The target is a DUF1659 domain-containing protein from Syntrophomonadaceae.

Target sequence: MAVTATSLATDLVLVMDNGIGASGQALSQNRTFRSIKVSATDDDVYALAQTLIGLQSKTNNFIQRRNTVELESE

Starting minibinder: DKELSEEELKRLAERFRTLMRMAEKLAEPGEAEEAKEENETYINFNKESLIEMVVKELKEQGKEASASIIKEMAKAYLQ

The predicted pose of the binder on its target:
């Protein structure tokens, strides 16, 4: 009996700098790009992220990959 | 000035072309669904939505001429 994982979705999340709040706290804004192929490598996703960052004016703080998987016991 | 220099525009155009090629390679095929998101930050990874994003970014920076150039370039990718 084995558990299998099926990849359902991959999203790219760019965590962008959003300035300083009224209390002096750093603010962030997420830009999430949905519907990237689940088979995309981390290298491909990172290259995509850098391309997207270069087309935006805000400073990027983090590049995150969000994967959704379904677990099932057979 | 507000607009991009010739060199900056060439770099923008090349990055845009690269983005379009990546969309062709990495986008999950299927319906481009215009989802209404509670969070303003969701963007569908398809050519139409990415073109809209780039044009919107340029207009927000006051770079209307550059936005128009990207719109014209985009016609080749939407056929």
């Amino acid at each position: 009996m084995a558990v299998t994982a099926t990849s359902l979705a991959t999203d790219l999340v760019l965590v962008m700098d959003n300035g300083i709040g009224a209390s002096g706290q750093a603010l962030s804004q997420n830009r999430t790009f949905r519907s990237i192929k689940v088979s995309a490598t981390d290298d491909d996703v990172y290259a995509l992220a850098q391309t997207l960052i270069g087309l935006q004016s805000k400073t990027n703080n983090f590049i995150q990959r969000r994967n959704t998987v379904e677990l099932e016991s057979e | 000035d507000k607009e991009l220099s010739e060199e900056e525009l060439k770099r923008l155009a090349e990055r845009f072309r690269t983005l379009m090629r990546m969309a062709e390679k990495l986008a999950e095929p299927g319906e481009a669904e215009e989802a209404k998101e509670e969070n303003e930050t969701y963007i569908n990874f398809n050519k139409e939505s990415l073109i809209e994003m780039v044009v919107k970014e340029l207009k927000e920076q006051g770079k209307e001429a550059s936005a128009s150039i990207i719109k014209e370039m985009a016609k080749a990718y939407l056929q």

Every structure and binding effect here is computed, not measured.

## Mutant 1

We begin with two edits in the binder's first helix: R to K at position 15 and L to D at position 26. R15 lies against target G54 and L55, while L26 covers target D44 and L48.

Through these edits, predicted affinity falls sharply, so we keep the starting sequence as the working design. The binder no longer settles into a reliable position. Placing a negative charge beside target D44 is a plausible cause.

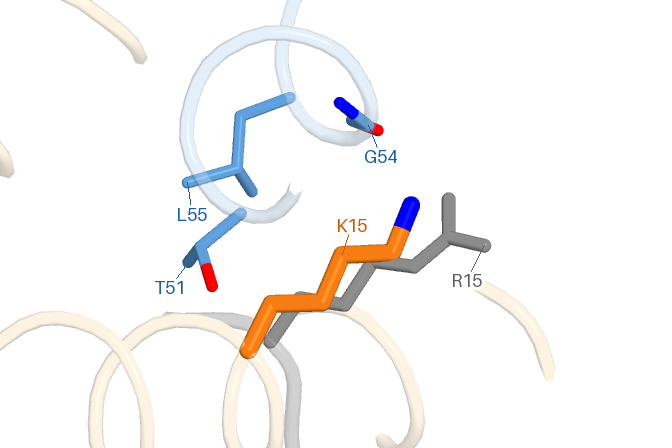
R to K at position 15, overlaid on the earlier pose near target T51, G54 and L55, with the old side chain gray, the new one orange and target residues blue. Dashes in these pictures mark polar contacts in a single prediction; the text counts only contacts that most of the models share.

## Mutant 2

Next come L to F at position 12 and I to V at position 43. L12 only grazes target L55. I43, in the binder's strand, pairs its backbone with target T32 and R34 and touches F33.

We would expect this mutant to bind more tightly, and it becomes the working design. V43 keeps those contacts, while F12 rests against target L55, perhaps because the larger ring reaches farther.

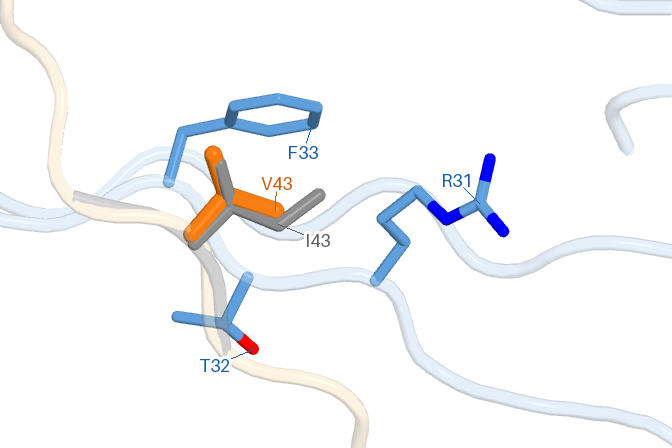
I to V at position 43, with target R31, T32 and F33.

## Mutant 3

Now take T to V at position 41 and M to F at position 53. T41 hydrogen-bonds to target Q29 and pairs with the target's strand. M53, in the second helix, touches target F33.

Predicted status: affinity retained, working design unchanged. Both new residues reach target R31, and F53 adds Q56. Lost polar contacts, including binder E40's salt bridge to target R66, may offset this.

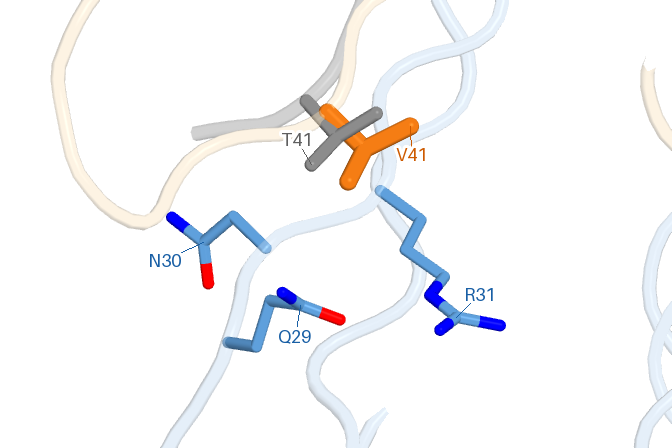
T to V at position 41, with target Q29, N30 and R31.

## Mutant 4

Here we have R to W at position 15, L to V at position 19 and E to N at position 40. R15 and L19 share target T51 and L55, L19 also meets L52, and E40 pairs with target R66.

With these edits, computed affinity drops steeply, and we discard them. W15 reaches target L52, the shorter V19 keeps only that leucine, and N40 loses the salt bridge. Poorer filling of the hydrophobic surface may contribute.

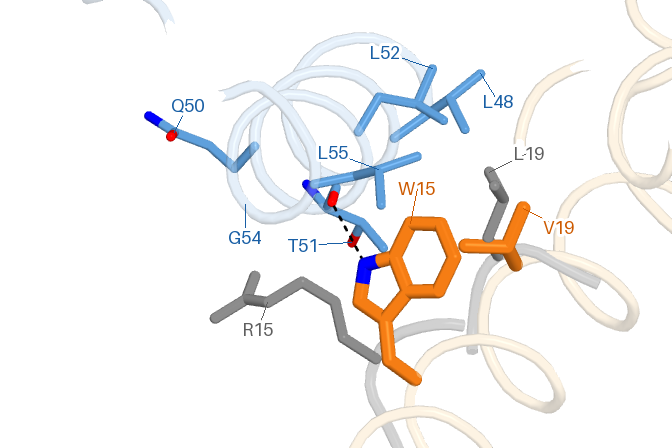
R to W at position 15 and L to V at position 19, near target T51, L52 and L55.

## Mutant 5

Consider L to Q at position 26 and E to K at position 33. L26 covers target D44 and L48, and E33 has a backbone-mediated hydrogen bond with target R34.

We would expect weaker binding, so the working design stays. K33 keeps its bond. Q26 hydrogen-bonds to target D44 but loses L48, suggesting that a polar group is a poor substitute here.

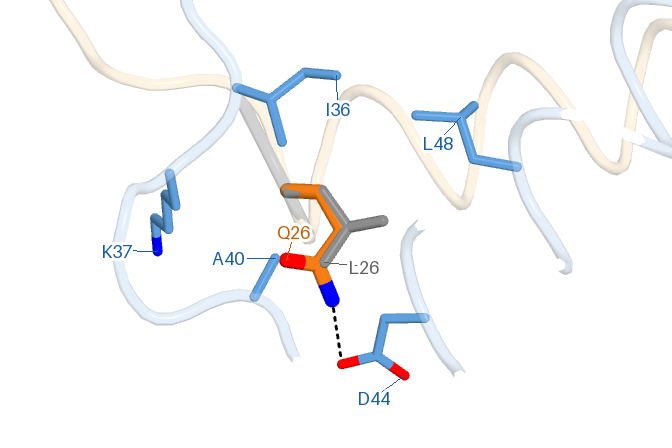
L to Q at position 26, near target K37, D44 and L48.

## Mutant 6

The edits are F to W at position 16 and A to H at position 32. F16 brushes target L55, and A32, in a loop, brushes target S35.

Predicted status: affinity greatly diminished, neither edit kept. H32 gains a hydrogen bond to target S35, while W16 stays peripheral. The contacts don't explain so large a loss.

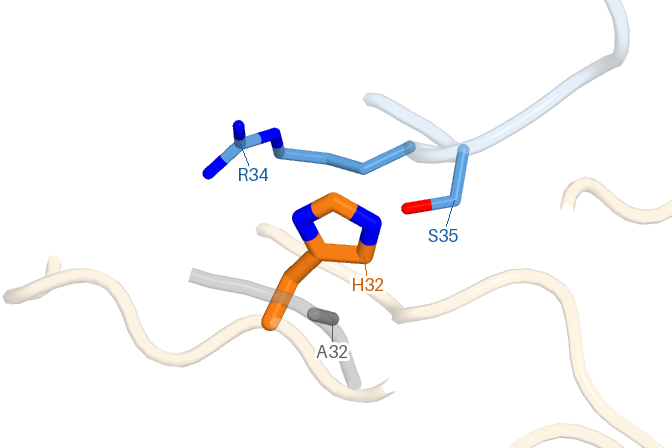
A to H at position 32, with target R34 and S35.

## Mutant 7

We turn to A to Q at position 13 and N to G at position 39. A13 has no lasting target contact, while N39 pairs its backbone with target N30.

Through this pair, modelled affinity rises, and both edits join the working design. Q13 stays off the interface, and G39 only skims target Q29 and N30. Glycine may ease the turn into the binder's strand, but the contacts offer no explanation.

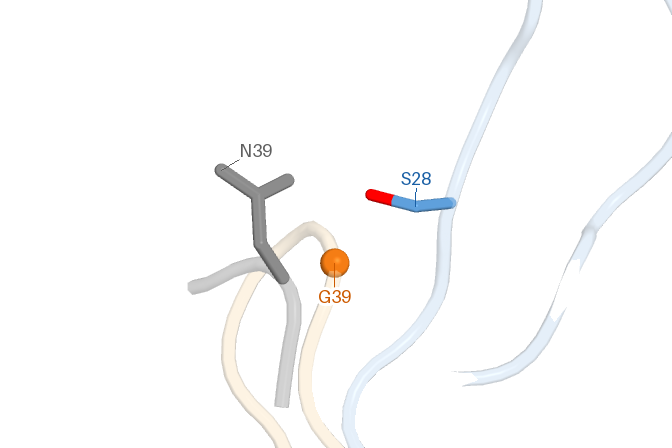
N to G at position 39, with target S28.

## Mutant 8

This mutant combines E to V at position 28, Y to L at position 42 and E to S at position 57. E28 pairs with target S35, Y42 lies over target T32 and R34, and E57 forms a salt bridge with target R31.

We would expect about equal binding, so nothing carries forward. V28 adds target I36, L42 keeps the tyrosine's contacts, and S57 lets go. That salt bridge appears dispensable, unless the other edits compensate.

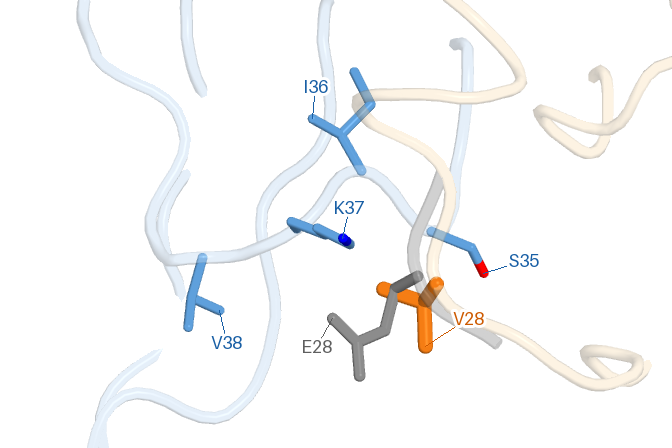
E to V at position 28, with target S35, I36, K37 and V38.

## Mutant 9

Next are K to E at position 25 and T to E at position 41. K25 forms a salt bridge with target D44, and T41 pairs with target N30 and T32.

Predicted status: affinity retained, and we keep the working design. The bridge to D44 disappears while E41 makes one with target R31, so the two may cancel.

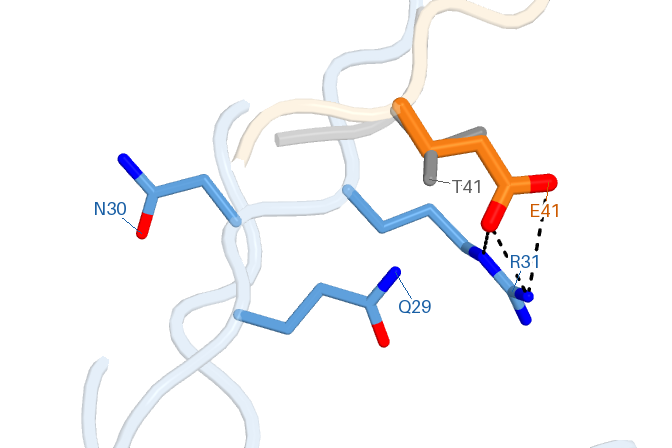
T to E at position 41, with target Q29, N30 and R31.

## Mutant 10

Now we try R to I at position 15 and L to F at position 26. R15 lies along target T51, G54 and L55, and L26 covers target D44 and L48.

With these edits, predicted affinity holds steady, and neither is adopted. I15 touches the same residues, suggesting that arginine's charge is not essential. F26 trades target L48 for A40, so hydrophobic character may matter more than the particular partner.

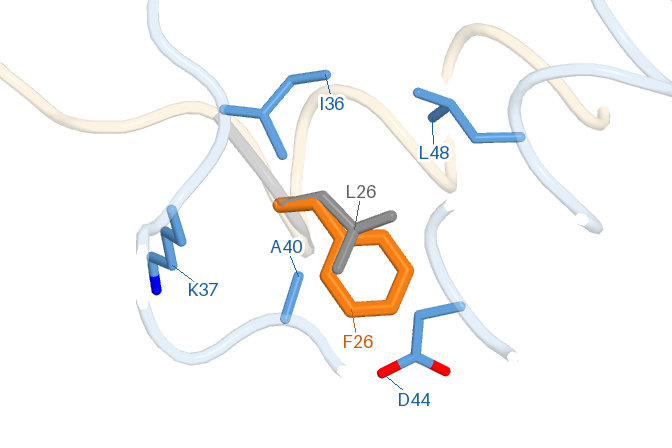
L to F at position 26, near target A40, D44 and L48.

## Mutant 11

Take F to T at position 12 and L to Y at position 19. Both original residues meet target L55, and L19 also touches T51 and L52.

We would expect much weaker binding, and we set this mutant aside. T12 hardly reaches target L55, while Y19 shifts to L48 and L52. Binder F45 also loses its backbone pairing with target R34, hinting that the bulky tyrosine disturbs the wider fit.

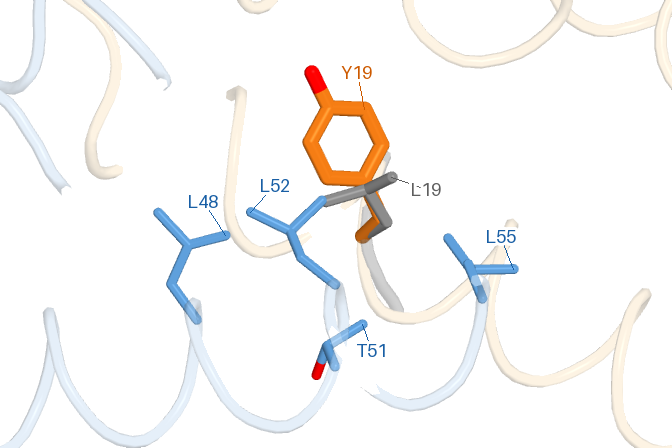
L to Y at position 19, with target L48, T51, L52 and L55.

## Mutant 12

Here the edits are R to Y at position 15, V to Y at position 43 and F to I at position 45. R15 touches target T51, G54 and L55, and V43 touches target F33. F45 pairs with target R34 and contacts I36 and L48.

Predicted status: affinity sharply diminished, working design unchanged. Y43 keeps its contacts, but Y15 loses target T51, and I45 loses both L48 and the backbone pairing. Phenylalanine may be needed to span the target's strand and helix.

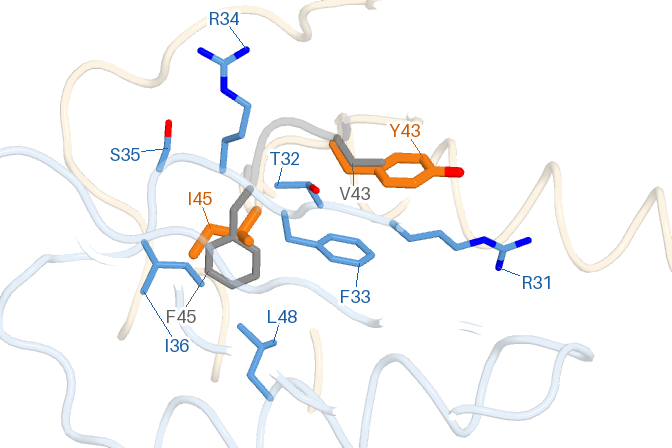
F to I at position 45 and V to Y at position 43, near target F33, R34, I36 and L48.

## Mutant 13

We pair K to R at position 25 with L to F at position 26. Both original residues contact target K37 and D44, and L26 also meets L48.

Through these edits, computed affinity stays about level, so we move on without them. R25 makes no salt bridge, and F26 again reaches target A40. The ring may displace its neighbor, since mutant 10 also loses this bridge.

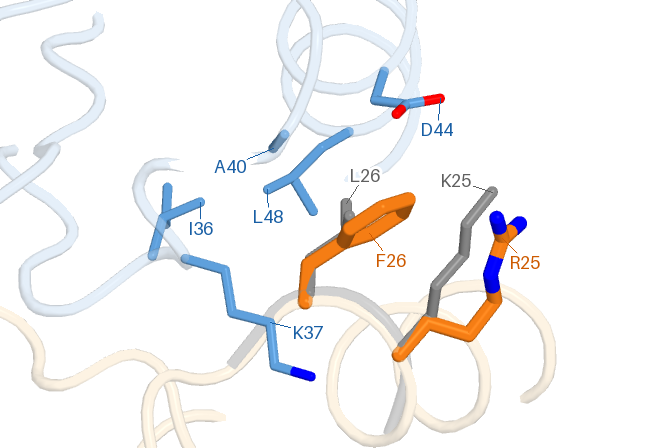
K to R at position 25 and L to F at position 26, near target K37, A40 and D44.

## Mutant 14

Consider L to E at position 19 and L to M at position 50. L19 sits against target T51, L52 and L55, and L50 against target F33.

We would expect far weaker binding, and both edits are dropped. No dependable bound arrangement emerges. Burying a charge against the target's leucines is the likelier problem, although the methionine is not tested alone.

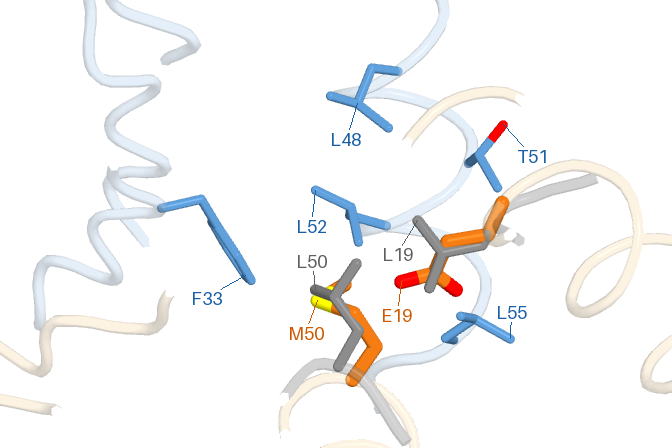
L to E at position 19 and L to M at position 50, near target F33, L52 and L55.

## Mutant 15

This mutant brings together K to R at position 25, T to V at position 41 and M to F at position 53. K25 bridges to target D44, T41 pairs with the target's strand, and M53 touches target F33.

Predicted status: affinity improved, and this becomes the working design. R25 holds the salt bridge, V41 and F53 meet target R31, and F53 adds Q56. Each edit appears in an earlier neutral mutant, so the gain may depend on their combination or the changed background.

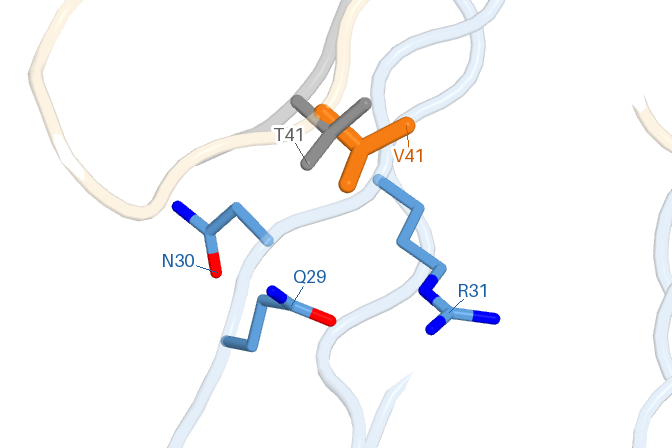
T to V at position 41, with target Q29, N30 and R31.

## Mutant 16

We try E to I at position 34, E to N at position 40 and F to M at position 53. E34 grazes target R34, E40 touches target N30, and F53 contacts target R31, F33 and Q56.

With these edits, predicted affinity is essentially unchanged, and the working design stands. I34 makes no stable contact, and M53 keeps only target F33. A new hydrogen bond from N40 to target N30 may compensate.

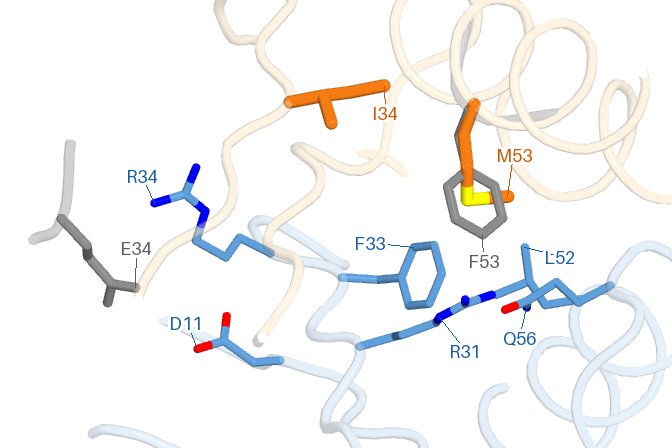
F to M at position 53 and E to I at position 34, near target R31, F33, R34 and Q56.

## What the target wants

The best design is mutant 15, predicted to bind far better than the starting minibinder.

Final sequence: DKELSEEELKRFQERFRTLMRMAERLAEPGEAEEAKEEGEVYVNFNKESLIEFVVKELKEQGKEASASIIKEMAKAYLQ

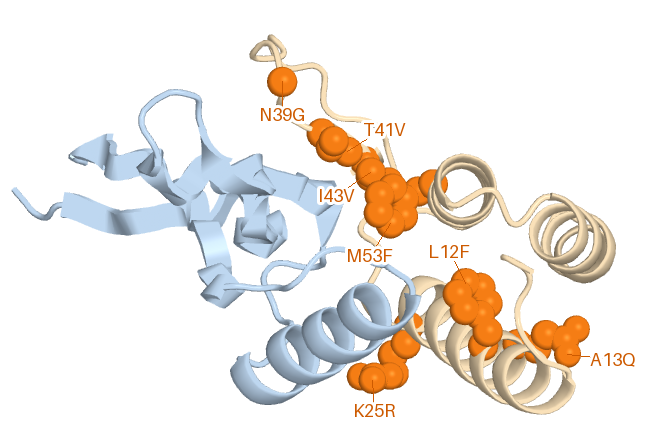
The whole final complex, with the target pale blue, the binder pale orange and side chains that differ from the start as orange spheres.

The predictions favor a binder that pairs with the target's strand and covers the neighboring helix. Binder positions 41, 43 and 45 supply backbone hydrogen bonds to target N30, T32 and R34, while V43, L50 and F53 surround target F33. Position 41 accepts varied side chains, whereas 45 appears to prefer phenylalanine.

Against the target's helix, the predictions favor phenylalanine at binder position 12, leucine at 19, and leucine or phenylalanine at 26, supported by T18 and M22. Position 15 accepts arginine or isoleucine. The salt bridges from positions 25 and 57 seem optional.

Since edits always come in groups, the cautions are inferences: avoid polar or charged residues at 26, large aromatics at 15, and replacements for L19, whether smaller, bulkier or charged.